Mutating a nanobody against a bacterial uroporphyrinogen-III C-methyltransferase

The starting design was a nanobody modelled against a bacterial uroporphyrinogen-III C-methyltransferase, where it sat across a helix near the C terminus and both ends of the chain. The structures and every effect on binding came from computation, with nothing measured in an experiment.

Target sequence: MSKPVQLMRVYDAQPPFSSPTFLVDRLWPRGIAKSRLPGVVWLKDVAPGHELRRWFHANPVQWETFVGMYRAELSQHTEWRPLVALLRQPQPITLLYGSRDTERNHAMVLRDFLMEQVALSECE

Starting nanobody, numbered sequentially: QVQLQESGGGLVQAGGSLRLSCAASGITISTAILAWYRQTPGKQRERIAIILPSGRTKYVDSVKGRFTISRDDAKNTMYLQMNSLIPEDTAVYYCNLKLTTNDGESEFWGRGTQVTVSS

Modelled complex:
Amino acid sequence: MSKPVQLMRVYDAQPPFSSPTFLVDRLWPRGIAKSRLPGVVWLKDVAPGHELRRWFHANPVQWETFVGMYRAELSQHTEWRPLVALLRQPQPITLLYGSRDTERNHAMVLRDFLMEQVALSECE
Amino acid sequence: QVQLQESGGGLVQAGGSLRLSCAASGITISTAILAWYRQTPGKQRERIAIILPSGRTKYVDSVKGRFTISRDDAKNTMYLQMNSLIPEDTAVYYCNLKLTTNDGESEFWGRGTQVTVSS
């Protein structure tokens, strides 16, 4: 079993970071100074849009609906393509997220989406 | 105990058709990325078709328009319909399953089934 995409709550993150590391929240996490995340790239535009983020916060039990809506957003833009390019190399990446829910969060959906895009690109 | 079992291979005349099946046990395919690979002696395995959980598919140029990958999540089975077969399609065909979980990515392979296309 390999772990090409590692997920970590931003509040558990401790530098130095051994792999390319990206914060994938739309809003900067409360209580985290930028100096705590040296070398981390903030990719806010891969996160759910403001409307979807607020909707899911109000509707947390509707996980499957959120997954479908977020995947539709990802399919409509290209900000995630550099992550796919990195994942075609034999190195892991780390996605940092702020959500307290480690079982149902947008970073998991993004991870699955990225791995699908890698798989599609390797068929070419 | 994850197992992938291919069936449907065999000998067929050029221009003919075959349908390969890959039945999965010990794992549910509904969220998995599924693929067919093939290998001829002395060459590396080549991924020829992929199907996502969404049903989106992609093919290498050499099989486009002739091969169709499909999935039936209710039967936990993937298929490869192969039409207009040519001798160059002769190979061992393998099903492949990739599943991403919180613990990482797992990959499973079938044992392979021989397809032989005679001229």

The binder's I33 in CDR1 and I50, L52 and R56 in CDR2 covered target helix residues E116, A119 and L120. Framework R47 and CDR2's K58 formed salt bridges to the target's E122 and E124. In CDR3, T100, T101 and N102 gathered around target R111, while E105 made a backbone hydrogen bond with target S2. Each mutant was built on the best design so far, the baseline.

With T to F at position 100 and S to A at 106, both in CDR3, predicted binding trailed the baseline's. F100 lay against target M115 instead of R111, and A106 lost the serine's faint contact with target M1. Binder T101 and N102 also lost their hydrogen bonds to R111, which may have outweighed the new hydrophobic contact.

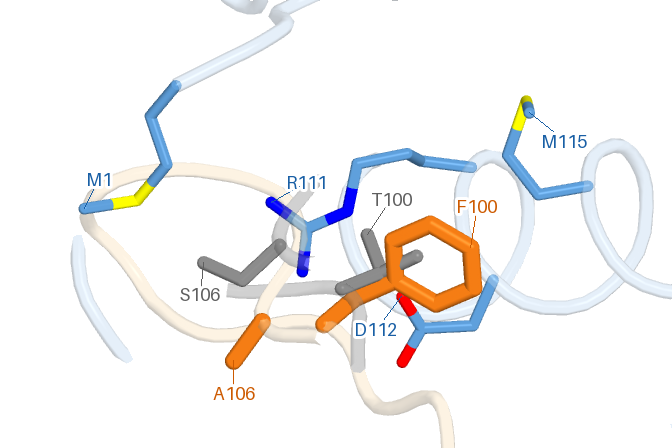
T to F at 100 and S to A at 106 near target M1, R111, D112 and M115, with old side chains gray, new ones orange and target residues blue. Only one of the repeated predictions is pictured each time, with dashes for its possible hydrogen bonds; the text goes by what most predictions agree on, which may be fewer bonds.

Following R to Y at position 56 in CDR2, plus T to I at 101, N to M at 102 and S to N at 106, the target was predicted to be bound far worse. The mutant could not be placed reliably. Methionine cannot replace the asparagine side chain's hydrogen bonding to target R111, but no single mutation could be blamed.

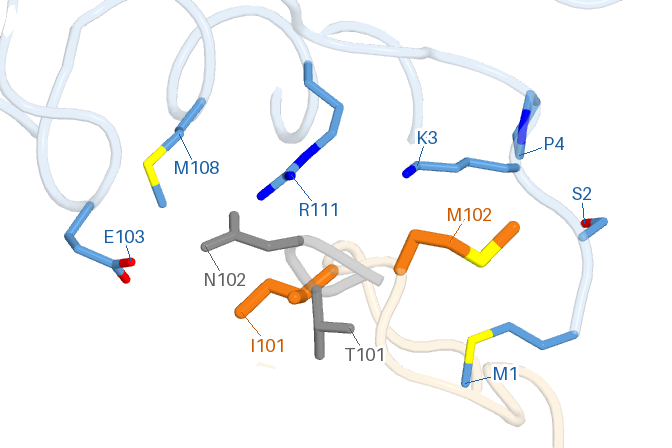
N to M at 102 and T to I at 101, laid onto the earlier pose near target M1 to P4, M108 and R111.

The binder with D to E at position 103 and E to Y at 105, both in CDR3, was expected to bind more avidly. Position 103 still only grazed target M1 and K3. Y105 kept the backbone bond to target S2 and added ring contacts with P4 and M115, nonpolar surfaces that suit an aromatic better than a carboxylate. That was the likelier source of the gain, and both mutations entered the baseline.

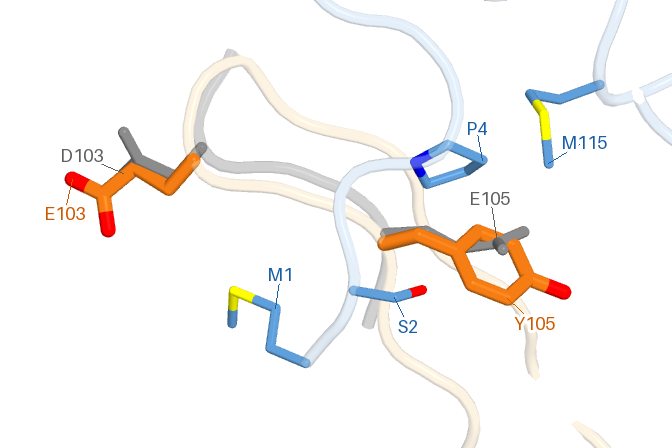
E to Y at 105 and D to E at 103, with target M1, S2, P4 and M115.

For T to Y at position 100 together with S to A at 106, the computed verdict was improved binding. Where threonine had met only target R111, tyrosine also reached P4 and M115 and hydrogen bonded to the backbone of V5. A106 settled against target M1, although binder N102 lost its bond to R111. The ring probably helped by bridging the target's N terminus and helix. Both mutations were kept.

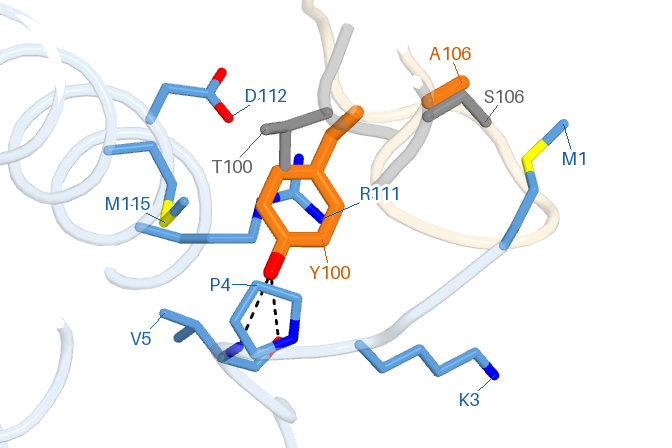
T to Y at 100 and S to A at 106, with target M1, P4, V5, R111 and M115.

After I to V at position 33 and G to M at 104, the nanobody was predicted to bind far less tightly, and no dependable pose emerged. I33 had rested on target E116 and A119, while G104 in CDR3 had skimmed M1 to K3. Either trimming the first side chain or adding bulk at the second could have been responsible.

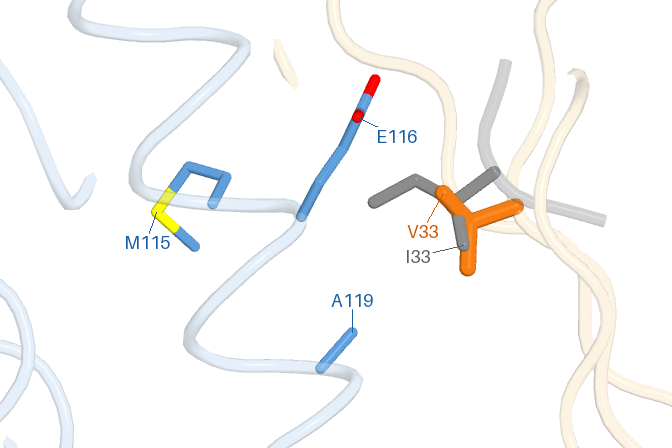
I to V at 33, with target M115, E116 and A119.

Carrying Y to F at position 100 alone, the binder was modelled as attaching far less firmly. Its placement became uncertain. The mutation removed only the hydroxyl that had bonded to target V5, so that bond may have steadied this particular version of CDR3, though there was no reliable structure to confirm it.

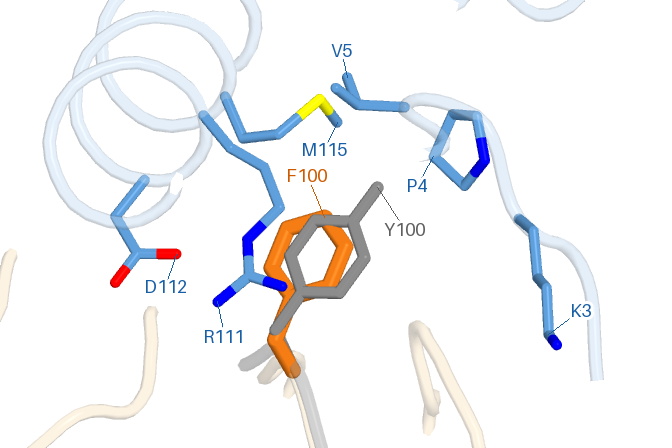
Y to F at 100, with target P4, V5, R111 and M115.

Predicted binding by the mutant with R to N at position 56 resembled the baseline's. The shorter asparagine hardly reached target L120, where arginine had rested, and binder R47 and K58 shed some contacts with the target's tail. Those contacts apparently contributed little. The baseline kept R56.

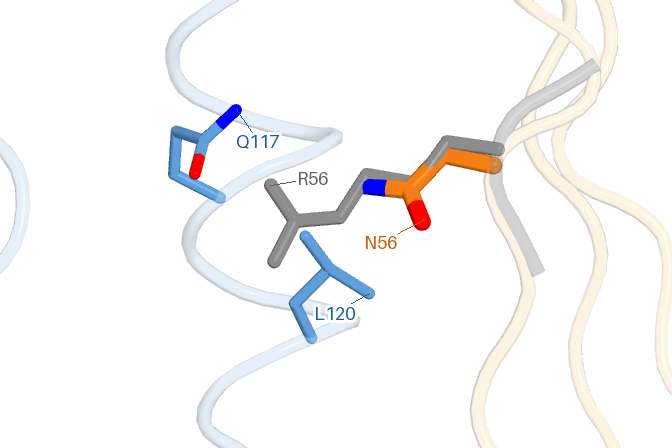
R to N at 56, with target Q117 and L120.

Following T to S at position 101 and Y to E at 105, the target was expected to be bound far worse. Position 101 merely swapped a faint contact with target M1 for one with R111. E105 held the backbone bond to S2 but lost the ring's contacts with P4 and M115, and a new backbone bond from binder N102 to target K3 did not compensate. This again pointed to the ring at 105, without isolating it.

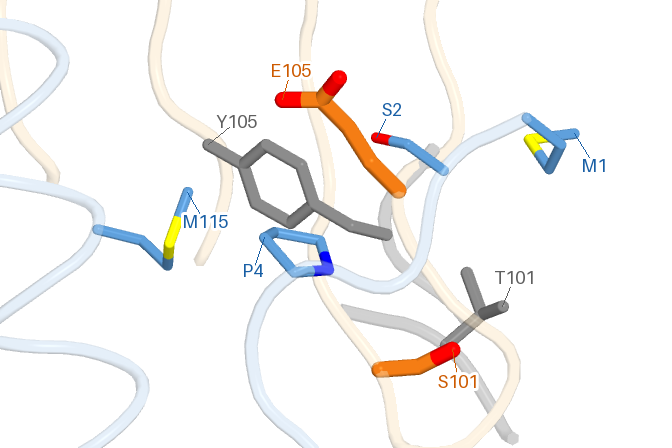
Y to E at 105 and T to S at 101, with target M1, S2, P4 and M115.

The binder with L to M at position 52 was predicted to bind less avidly. Methionine met the same target residues, E116 and L120, and binder K58 lost a contact with target E124. The contacts explained little, though branched leucine may fit the helix more snugly than flexible methionine.

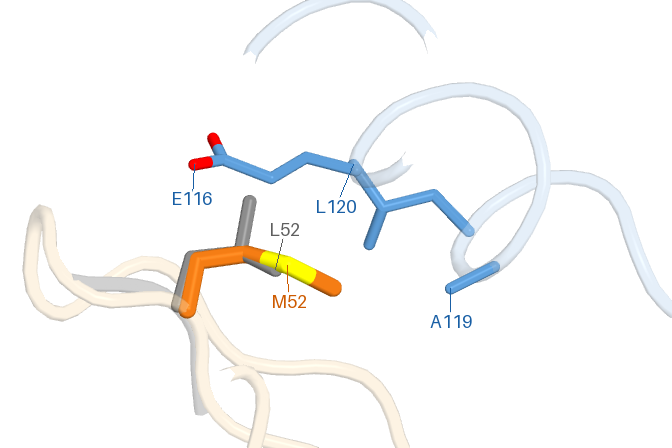
L to M at 52, with target E116, A119 and L120.

For R to M at position 56 with Y to A at 100, the computed verdict was much worsened binding. The model found no convincing arrangement. Since position 56 had already tolerated asparagine, the likelier cause was alanine, too small to span target P4, R111 and M115.

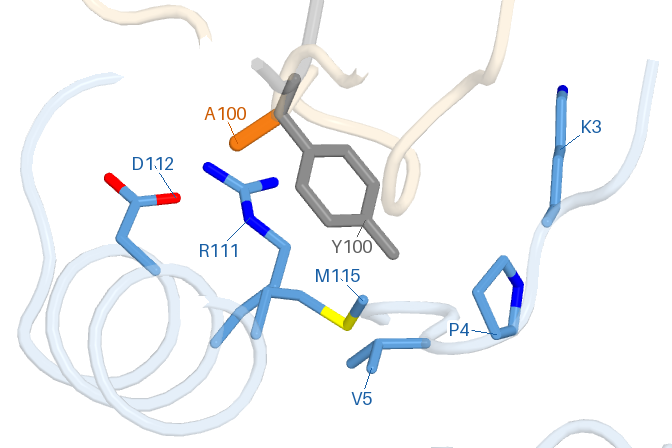
Y to A at 100, with target P4, V5, R111 and M115.

After I to M at position 50 and G to Y at 104, the nanobody was expected to bind far less tightly, and it could not be positioned with confidence. I50 had lain against target A119. This was another bulky replacement for G104, hinting at crowding by the target's N terminus, but the methionine could equally have been at fault.

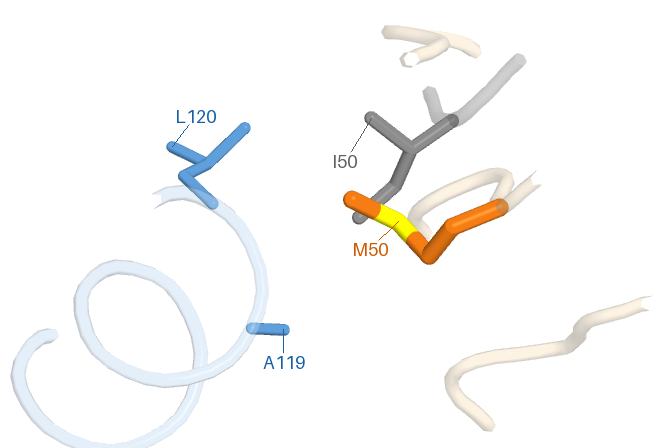
I to M at 50, with target A119 and L120.

Carrying Y to W at position 100 and Y to M at 105, the binder was predicted to attach far less firmly. No trustworthy pose remained. Both tyrosines had shared target P4 and M115, so a larger ring at one position and no ring at the other may have spoiled their joint fit.

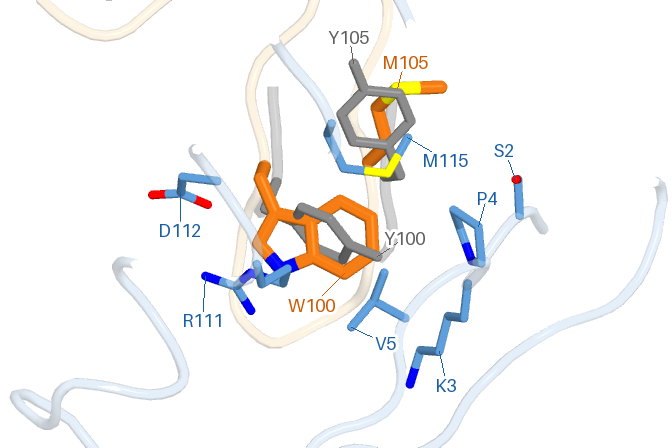
Y to W at 100 and Y to M at 105, with target S2, P4, V5, R111 and M115.

Predicted binding by the mutant with I to L at position 50 surpassed the baseline's. Leucine kept the contact with target A119 and added L120, while binder Y100 gained contact with target V5. Moving the branch point outward apparently let a side chain of the same size cover more of the nonpolar helix face. L50 joined the baseline.

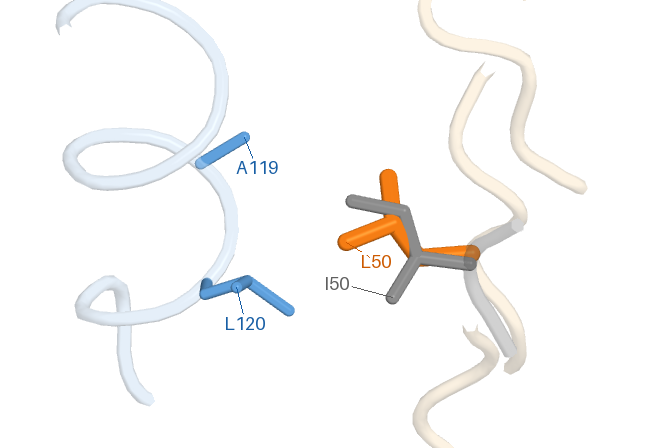
I to L at 50, with target A119 and L120.

Following L to R at position 99, Y to F at 100, T to L at 101 and G to D at 104, all in CDR3, the target was predicted to be bound better. R99 and L101 made no consistent target contact. F100 lost the hydrogen bond to target V5 but still lay against P4, V5, R111 and M115. D104 formed a salt bridge with target K3, and binder N102 gained a backbone bond to R111. These polar links may have offset the missing hydroxyl, whose removal alone had been so costly in the earlier loop. Credit could not be divided, and all four mutations were carried forward.

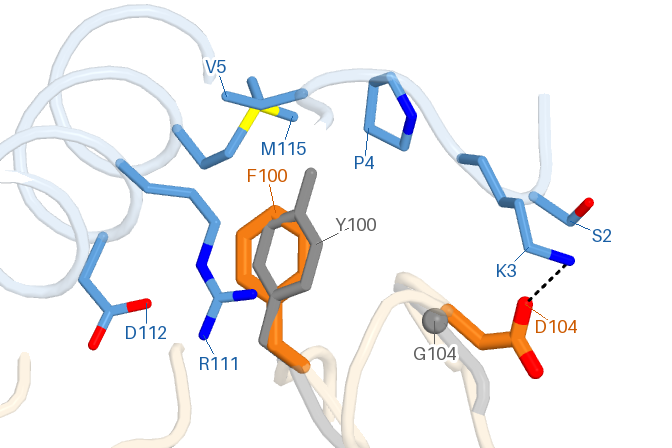
Y to F at 100 and G to D at 104, with target K3, P4, V5, R111 and M115.

The binder with L to S at position 50 and N to D at 102 was expected to bind far less avidly. Its pose was unresolved. Small, polar serine would poorly replace leucine against target A119 and L120, though the new charge at 102, where the backbone had bonded to target R111, might also have mattered.

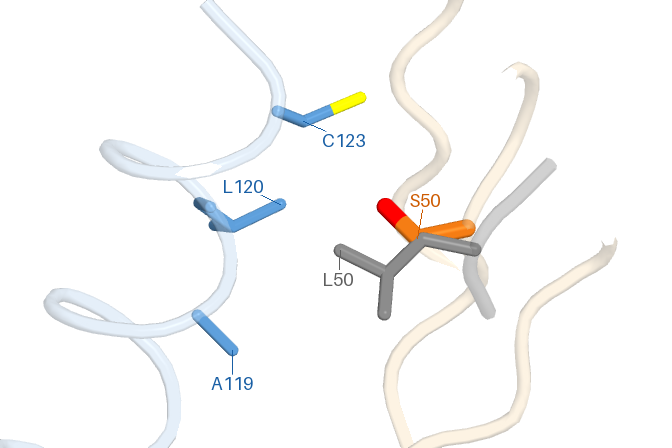
L to S at 50, with target A119, L120 and C123.

For F to Y at position 100 and Y to F at 105, the computed verdict was roughly steady binding. Y100 regained the bond to target V5 and still met R111, but lost its packing with P4, V5 and M115. F105 reproduced the tyrosine's contacts, suggesting that hydroxyl was dispensable. Binder E103 took over the salt bridge to target K3 from D104, and binder I33 gained contact with M115. The trades apparently balanced, and the baseline stood.

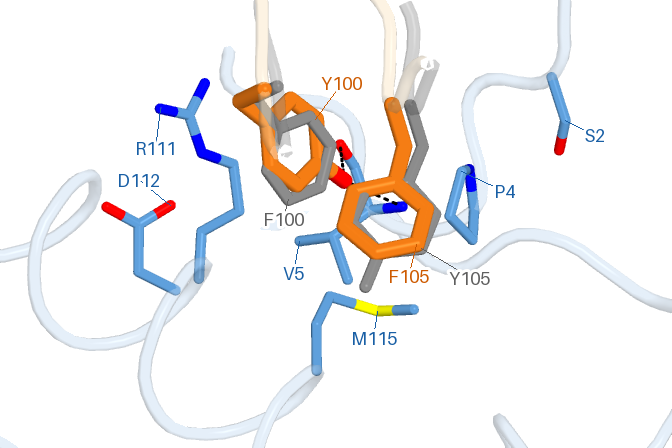
F to Y at 100 and Y to F at 105, with target S2, P4, V5, R111 and M115.

That baseline was the best design overall, with a confidently modelled interface and far better predicted binding than the start. It had acquired L50, R99, F100, L101, E103, D104, Y105 and A106.

Final nanobody: QVQLQESGGGLVQAGGSLRLSCAASGITISTAILAWYRQTPGKQRERIALILPSGRTKYVDSVKGRFTISRDDAKNTMYLQMNSLIPEDTAVYYCNLKRFLNEDYAEFWGRGTQVTVSS

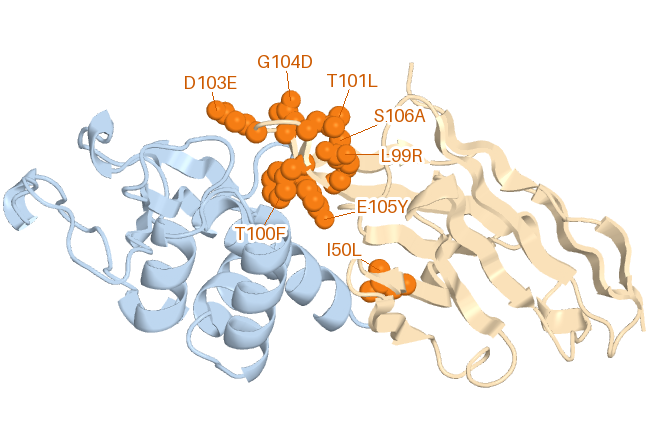
The whole final complex, with the target pale blue, the binder pale orange and side chains that differ from the start as orange spheres.

The predictions favored tyrosine or phenylalanine at binder positions 100 and 105, covering target P4 and M115, with the ring at 100 also reaching R111 and the backbone at 105 bonding to S2. Phenylalanine at 100 depended on the surrounding sequence, faring well only in a set of mutations that also placed an acid against target K3. Along target E116, A119 and L120, the models preferred leucine at binder positions 50 and 52, beside the original I33. Binder R47 and K58 held the target's tail through polar bonds, while position 56 tolerated a smaller residue.

The predictions argued against methionine at 52 and, less certainly because other mutations came along, against alanine or tryptophan at 100, nonaromatic residues at 105, serine or methionine at 50, valine at 33, bulky hydrophobic residues at 104 and replacing N102.